The starting design is a 75-residue minibinder that lays two helices against a deacetylase from Gammaproteobacteria.

Target sequence: MVSVHDVMPETLPRVERLLALLEAERVYPVTLLVIPGGAWDRTALARLRQWQQRGHELAGHGWHHRVGRYGGWYHRLHARLISRDVAEHLALDAEGIGALISRCHAWFGDQGLDAPELYVPPAWAMGRIARSALAELPFERYEYLSGVLSAESGLFAPVPMLGYEADTAARARAVRLWNRINRSRARARGWLRIGIHPQDLELRLAESLRQDLRGYRHHSRYAALTERRPDHDEGDGAGVTENVR

Starting binder: SDDDERRRARLIRRIARLMNELDRRFDTNDDDDERFFAETQFIQLRALALLVLAADDDDFDDIFRALRRIERALQ

The two are predicted to dock like this:
């Protein structure tokens, strides 16, 4: 799965260029993480509609690209080493998180877009909200840093993720090594996420990103993580050569 | 150099095993507070892993000690 984070009016020119590159590399479908709070005018909304009509997935991604306050050591380390995204949920209690998620979902219908199935909390930081509360909300799937939760079934699919947001040499080394661990974990799990920020092609890991996009050739929507294929006895099923499983 | 690559590979495998255990606890735990704790430890482990993998030889012992602190917190 390939996702593009921080899709908002300010980033659309970079998102357009990034999507053109992804299409040239035959990366399809792509999941676009849309931040509703902002100056979405008619032209910007028309871009979102066009991408959705072309078969790309839209997903909810918080509400604002801002944070009220950070919680101590965890936030500072996360922002320094993993992602510079704003951890919007961590300033809220469970009721506030639920209200934000509901508002995010409603915005898509209000703008005439098809309702998204996936929600991704800013900075992958869901915060303190119960799974039962998530099941009452309108999204079908929730992305965590470690994997994807199906809200209805409670099934969690652990899926390693690669990142490329590295604007310094130290961050580039750290992220490159993190990606090495996650490529190794992905071999055992059969699934990998590639998370892209609009500026990543201008940063120090741009070539690593291009190489990974060429190396991972099978792309799908997030729903594929939580769908279970029926095991039909097509003969012996899916063992290795003798039993492909 | 070969020894360094072997030490780094052992660190990578240990970190990956610990991430897999945190994933399992996040998946199978029925208590929302324990799930939040597992998410928090996963983030701390990921951050530590990035520091470990950027370090040179002089830092490996400190790194192993930090990993052991996370492992003890999971008991």
């Amino acid at each position: 799965m390939v996702s593009v984070h921080d899709v908002m009016p300010e980033t659309l020119p970079r998102v357009e260029r990034l999507l053109a590159l992804l299409e040239a590399e035959r990366v399809y479908p792509v999941t676009l993480l849309v931040i509703p709070g902002g100056a979405w005018d008619r032209t910007a909304l028309a871009r979102l509609r066009q991408w959705q009509q072309r078969g790309h997935e839209l997903a909810g991604h918080g509400w604002h690209h801002r944070v009220g306050r950070y919680g101590g050591w965890y936030h500072r380390l996360h922002a320094r080493l993993i992602s510079r995204d704003v951890a919007e949920h961590l300033a809220l209690d469970a009721e506030g998180i639920g209200a934000l998620i509901s508002r995010c979902h409603a915005w898509f219908g209000d703008q005439g877009l098809d309702a998204p199935e996936l929600y991704v909390p800013p900075a992958w930081a869901m915060g303190r909200i119960a799974r039962s509360a998530l099941a009452e909300l309108p999204f079908e799937r929730y992305e965590y840093l470690s994997g994807v939760l199906s809200a209805e079934s409670g099934l969690f699919a652990p899926v390693p993720m690669l990142g490329y947001e590295a604007d310094t040499a130290a961050r580039a080394r750290a992220v490159r090594l993190w990606n090495r661990i996650n490529r190794s974990r992905a071999r055992a799990r059969g699934w990998l996420r590639i998370g892209i920020h609009p500026q990543d092609l201008e940063l120090r890991l741009a070539e690593s990103l291009r190489q990974d996009l060429r190396g991972y050739r099978h792309h799908s929507r997030y729903a594929a993580l939580t769908e279970r294929r029926p095991d039909h006895d097509e003969g012996d099923g899916a063992g290795v050569t003798e039993n492909v499983r | 150099s070969d020894d360094d690559e072997r030490r780094r590979a052992r660190l990578i495998r240990r970190i990956a095993r610990l991430m897999n255990e945190l994933d399992r606890r996040f998946d199978t735990n029925d208590d929302d507070d324990e799930r939040f704790f597992a998410e928090t430890q996963f983030i701390q482990l990921r951050a530590l892993a990035l520091l470990v993998l950027a370090a040179d030889d002089d830092d490996f012992d400190d790194i192993f000690r930090a990993l052991r602190r996370i492992e003890r917190a999971l008991q």

The first helix runs along the target's Arg180, Ile181 and Arg185 toward Tyr144 and Phe156. The second stretches from the target's Arg128 loop, past Leu145 and Trp178, to Leu177. The surface beneath mixes hydrophobic side chains with arginines. All structures here, and all judgments of whether binding rises or falls, are computed rather than measured.

## Design 1: position 42

Tyrosine goes in place of the binder's Phe42, which rests on the target's Leu145 and Ser146. Computationally, this binder compares unfavorably with the baseline, which remains the starting design. No reliable pose emerges, though the added hydroxyl may be hard to accommodate.

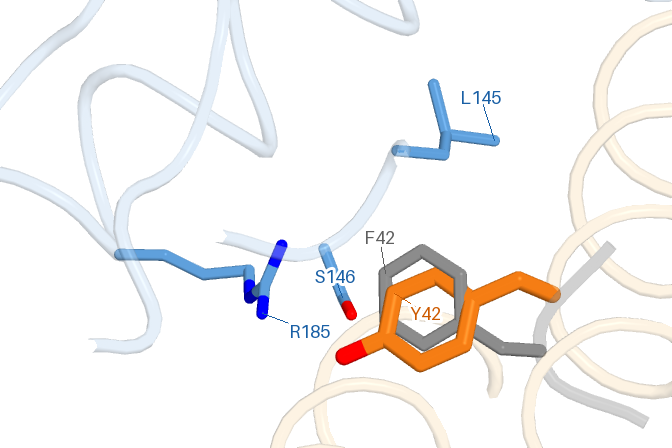
Tyrosine in place of Phe42 near target Leu145, Ser146 and Arg185, with the old side chain gray, the new one orange and target residues blue. In every panel, a dashed line is a polar contact in that particular model; only those that persist from model to model count as bonds in the text.

## Design 2: position 8

Phenylalanine goes in place of the binder's Arg8, which has no persistent target contact. The substitution is a large predicted improvement and becomes the baseline. The ring lies against the target's Leu177 and Arg180, probably adding hydrophobic contact while removing a positive charge from an arginine-rich neighborhood.

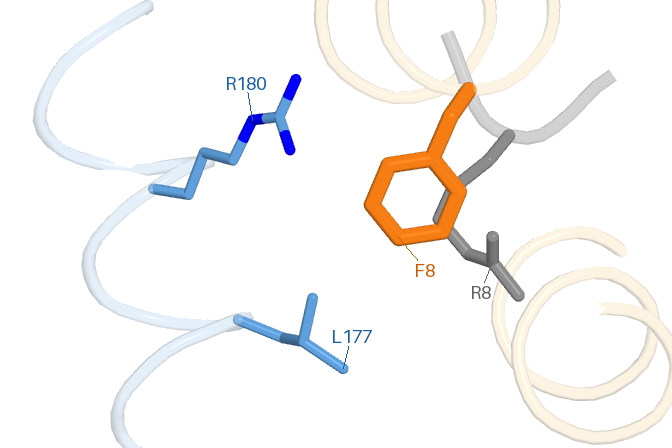
Phenylalanine in place of Arg8, with target Leu177 and Arg180.

## Design 3: position 42

Tyrosine in place of Phe42 is tried on the new baseline, where the ring touches target Leu145, Ser146 and Arg185. Should the binder carry it, predicted affinity falls sharply, so phenylalanine stays. The pose is again too uncertain to interpret.

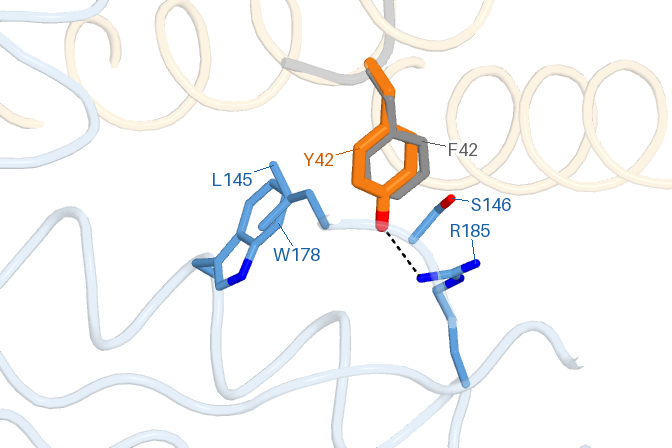
Tyrosine in place of Phe42, with target Leu145, Ser146, Trp178 and Arg185.

## Design 4: positions 12 and 46

This design has glutamate in place of Ile12 and glutamine in place of Arg46. The isoleucine contacts target Arg180 and Ile181; the arginine lies on target Leu145 and Trp178, near the like-charged Arg171. The variant is modelled as a weaker binder than the baseline and is dropped. Glu12 forms a salt bridge with target Arg180, and Gln46 adds target Ile82, but the binder's Glu39 loses its hydrogen bonds to target Leu145 and Ser146. That loss may outweigh the gains, though neither substitution can be blamed alone.

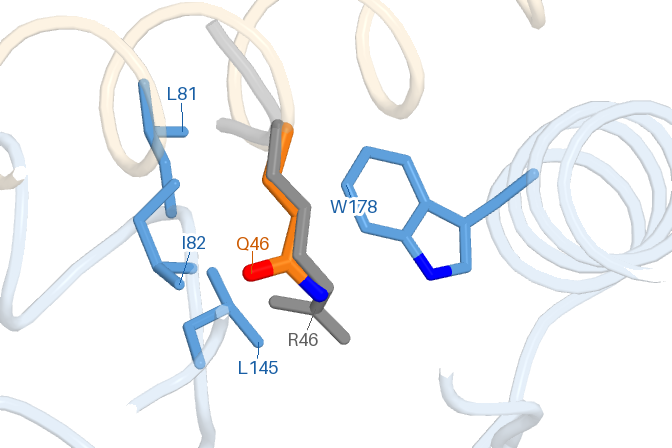
Glutamine in place of Arg46, with target Leu81, Ile82, Leu145 and Trp178.

## Design 5: position 54

Leucine goes in place of the binder's Ala54, which sits against target Ala170. This is expected to weaken binding greatly, and the baseline stands. Without a dependable pose, crowding between the helices is only a plausible guess.

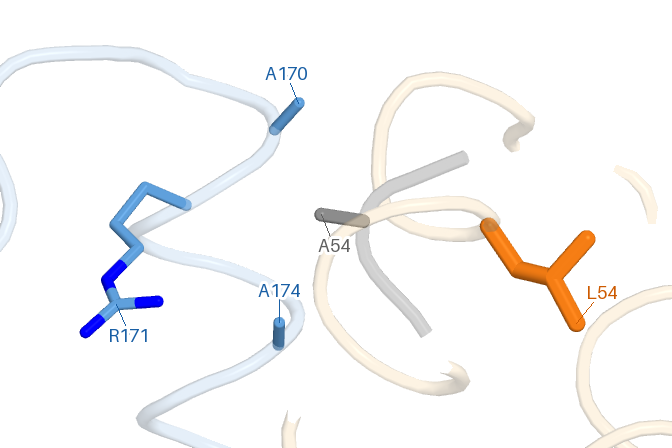
Leucine in place of Ala54, overlaid on the baseline's pose, with target Ala170, Arg171 and Ala174.

## Design 6: positions 23 and 53

Here the binder has serine in place of Asp23 and glycine in place of Leu53. The aspartate touches target Pro158 and forms salt bridges with Arg185 and Arg189; the leucine meets target Ala174 and Leu177. With both substitutions, binding is likely to be better, and the pair enters the baseline. Both new residues merely graze the target, while the binder's Val52 gains contact with Leu177. Smaller residues may let the helices settle more comfortably, but the contacts do not really explain the gain or say which substitution supplies it.

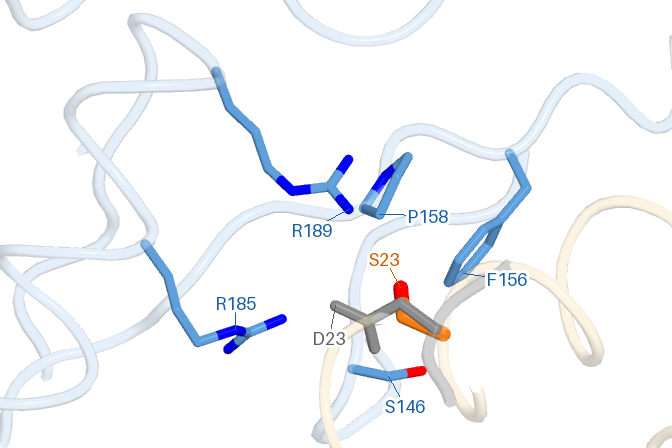
Serine in place of Asp23, with target Ser146, Phe156, Pro158, Arg185 and Arg189.

## Design 7: position 16

Glutamate goes in place of the binder's Ala16, which only brushes target Ile181. Computationally, this binder compares favorably with the baseline and replaces it. Glu16 lies along target Ile181 and Arg185 and hydrogen-bonds to Ser184, while the binder's Met19 gains contact with Ile181. The side chain seems long enough to pack with its stem and bond with its tip.

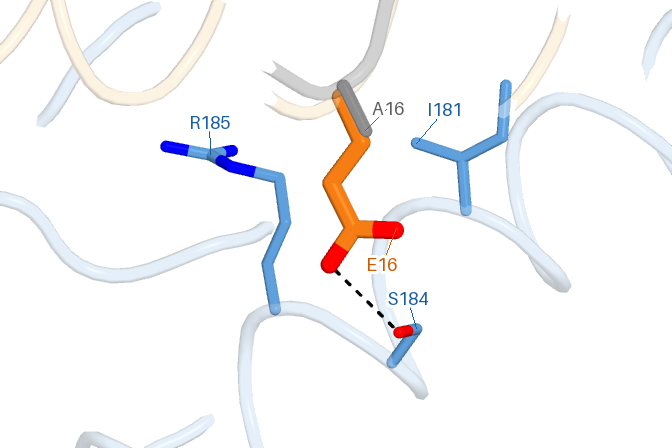
Glutamate in place of Ala16, with target Ile181, Ser184 and Arg185.

## Design 8: position 26

Glutamine goes in place of the binder's Phe26, whose ring meets target Tyr144 and Phe156 and whose backbone hydrogen-bonds to Arg131. The change is a major predicted setback and is discarded. The binder adopts another pose, with Gln26 making no lasting contact, which suggests that the aromatic cluster helps position it.

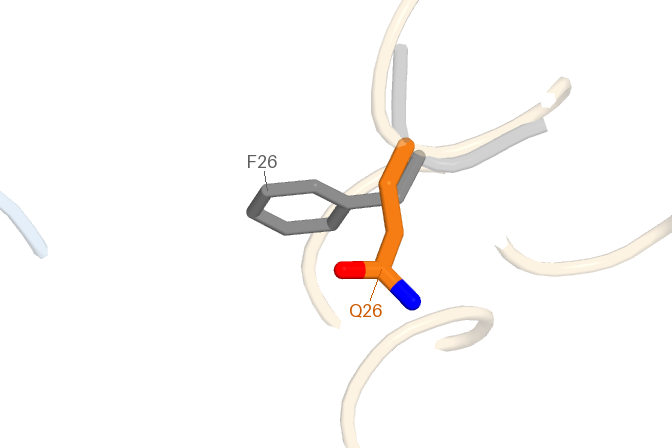
Glutamine in place of Phe26, with the baseline binder overlaid on the variant's pose and no target residue near enough to draw.

## Design 9: position 33

Isoleucine goes in place of the binder's Asp33, the salt-bridge partner of target Arg128. With it, computed affinity drops steeply, so aspartate stays. The binder sits differently and Ile33 finds no consistent partner, presumably because a hydrocarbon cannot replace the charge pairing.

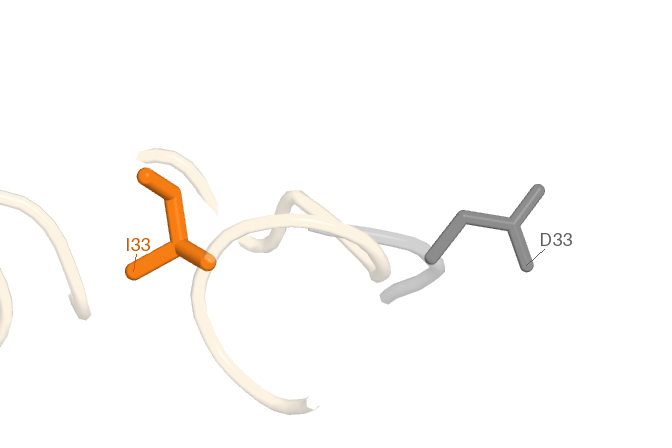
Isoleucine in place of Asp33, with the baseline binder overlaid on the variant's pose and no target residue near enough to draw.

## Design 10: position 33

Proline in place of Asp33 alters the same partner of target Arg128. The variant is modelled as badly compromised relative to the baseline and is set aside. No trustworthy pose is found; proline lacks the charge and may also strain the helix.

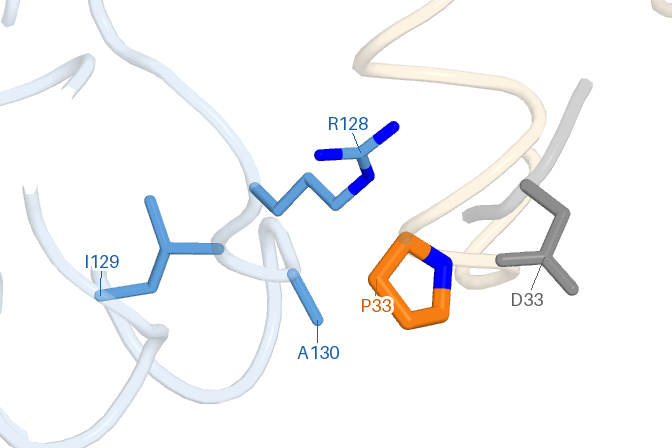
Proline in place of Asp33, with target Arg128, Ile129 and Ala130.

## Design 11: position 19

Glutamate goes in place of the binder's Met19, which nestles among target Trp178, Ile181 and Arg185. This is expected to weaken binding greatly, and methionine is kept. Glu19 gains a salt bridge with Arg185 but loses Ile181, and the binder's Ala54 loses its contacts. The salt bridge probably cannot repay the cost of putting a charge in this largely hydrophobic site.

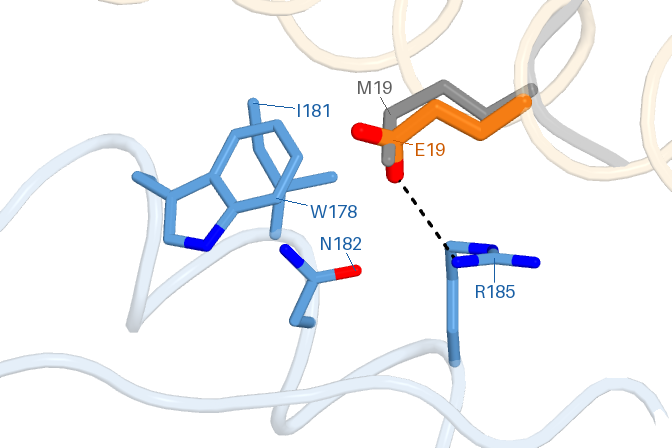
Glutamate in place of Met19, with target Trp178, Ile181, Asn182 and Arg185.

## Design 12: positions 42 and 54

This design combines tyrosine in place of Phe42 with glutamate in place of Ala54. The phenylalanine contacts target Leu145, Ser146 and Arg185; the alanine touches target Ala170 and hydrogen-bonds through its backbone to Arg173. Binding is likely to be poorer than the baseline's, and neither is adopted. Tyr42 hydrogen-bonds to Arg185, while Glu54 keeps Ala170 but loses the backbone bond. Either could be responsible, although tyrosine has already fared poorly alone.

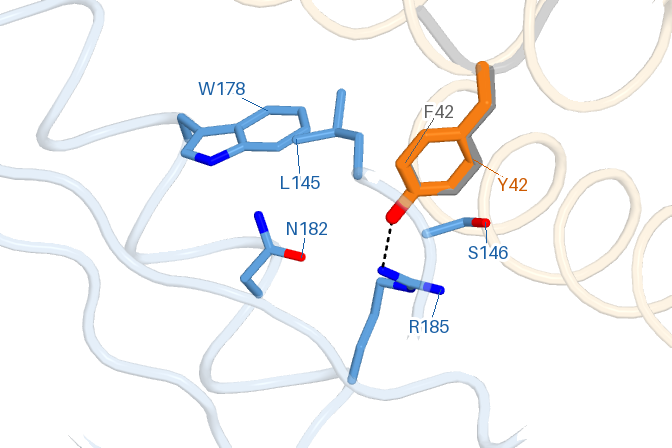
Tyrosine in place of Phe42, with target Leu145, Ser146, Trp178, Asn182 and Arg185.

## Design 13: positions 26 and 53

The binder takes isoleucine in place of Phe26, which contacts target Arg131, Tyr144 and Phe156, and phenylalanine in place of Gly53, which skims target Arg173, Ala174 and Leu177. Computationally, it compares unfavorably with the baseline, which is retained. Ile26 keeps the backbone bond and Phe156 but loses Tyr144. Phe53 reaches Ala174 and Leu177, while the binder's Val52 loses Leu177. Reduced aromatic packing, added bulk or both may account for the result.

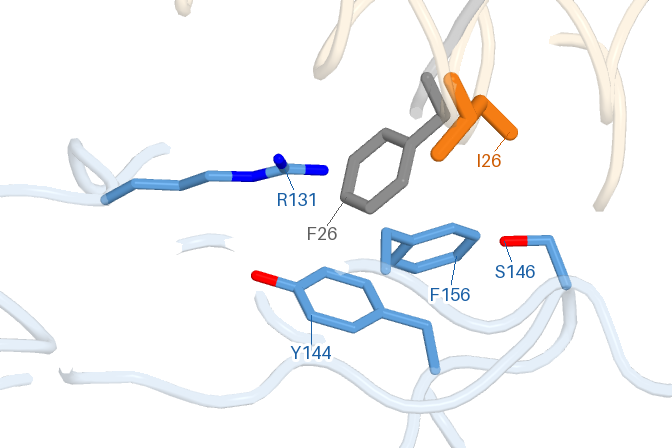
Isoleucine in place of Phe26, with target Arg131, Tyr144, Ser146 and Phe156.

## Design 14: position 33

Serine goes in place of the binder's Asp33, which still pairs with target Arg128. This is a large predicted setback, and the baseline holds. The pose changes, leaving Ser33 just within reach of target Arg131. Since a small polar residue fares as poorly as isoleucine and proline, the charge is probably what matters.

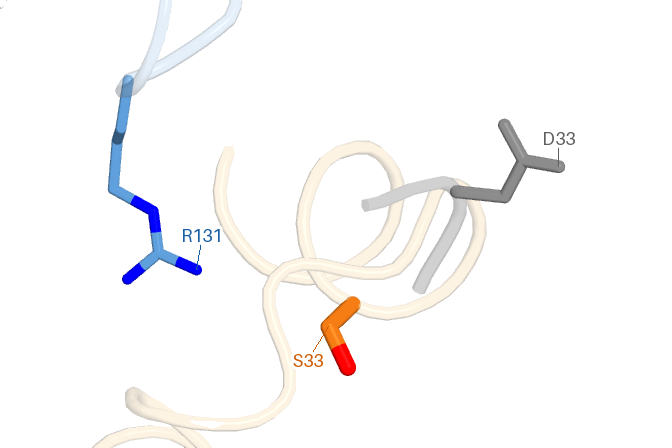
Serine in place of Asp33, with the baseline binder overlaid on the variant's pose beside target Arg131.

## Design 15: positions 46 and 54

Tyrosine in place of Arg46, which lies on target Leu145 and Trp178, accompanies serine in place of Ala54, which contacts target Ala170 and Arg173. Should the binder carry both, predicted affinity falls, so neither is kept. Tyr46 adds target Ile82, but Ser54 hardly reaches Ala170 and loses the backbone bond to Arg173. The binder's Leu50 also loses target Val175. This end of the helix may loosen, though the two effects cannot be separated.

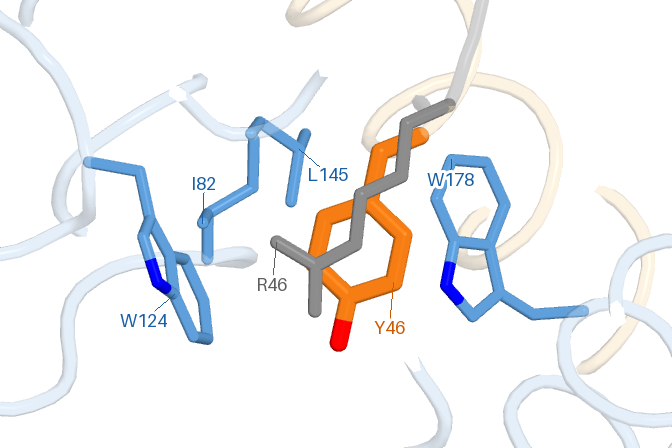
Tyrosine in place of Arg46, with target Ile82, Trp124, Leu145 and Trp178.

## Design 16: position 16

Aspartate goes in place of the binder's Glu16, which contacts target Ile181 and Arg185 and hydrogen-bonds to Ser184. The variant is modelled as a weaker binder, so glutamate stays. Asp16 loses the hydrogen bond and scarcely meets the other two residues. With charge unchanged, shorter reach is the likely cause.

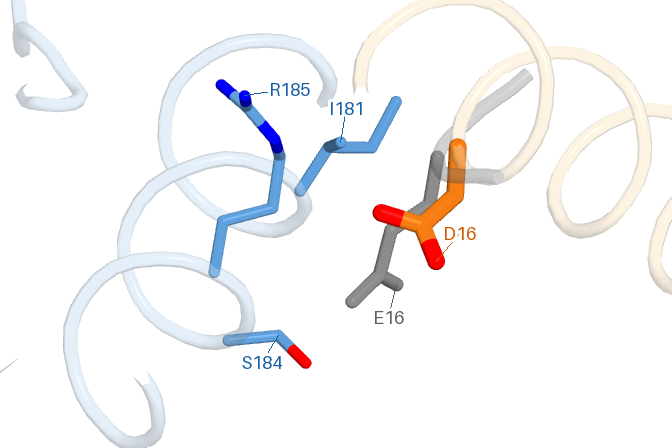
Aspartate in place of Glu16, with target Ile181, Ser184 and Arg185.

## What the target wants

The best binder overall is design 7, carrying Phe8, Glu16, Ser23 and Gly53. It is predicted to bind far better than the start, with a confidently modelled interface.

Final binder: SDDDERRFARLIRRIERLMNELSRRFDTNDDDDERFFAETQFIQLRALALLVGAADDDDFDDIFRALRRIERALQ

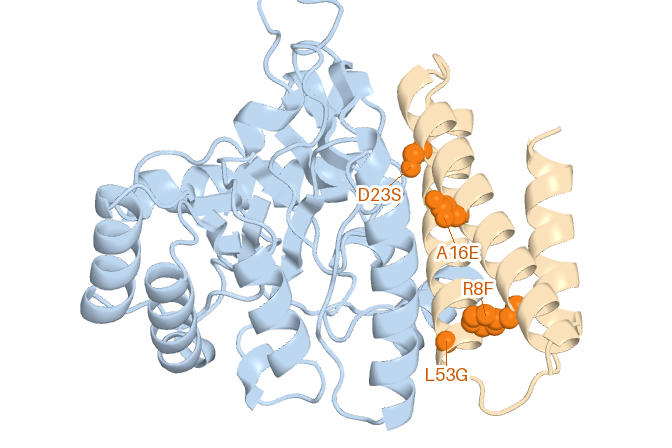
The final complex, with the target pale blue, the binder pale orange and side chains that differ from the start as orange spheres.

On the binder's first helix, the predictions favor an aromatic ring at 8 against target Leu177, a glutamate at 16 to reach Ser184, methionine at 19 against Trp178 and Ile181, and phenylalanine at 26 against Tyr144 and Phe156. On the second, they favor aspartate at 33 for target Arg128, phenylalanine at 42 over Leu145, and alanine at 54 against Ala170. The binder's Ile12, Glu39 and Arg46 also line the interface, but none is tested alone, and the small residues at 23 and 53 are supported only as a pair.

The predictions argue against a charge at 19, a polar side chain at 26, loss of the acid at 33, a hydroxyl on the ring at 42, and leucine's bulk at 54. Despite the target's many arginines, a new salt bridge is no guarantee of better predicted binding, particularly where it costs hydrophobic packing.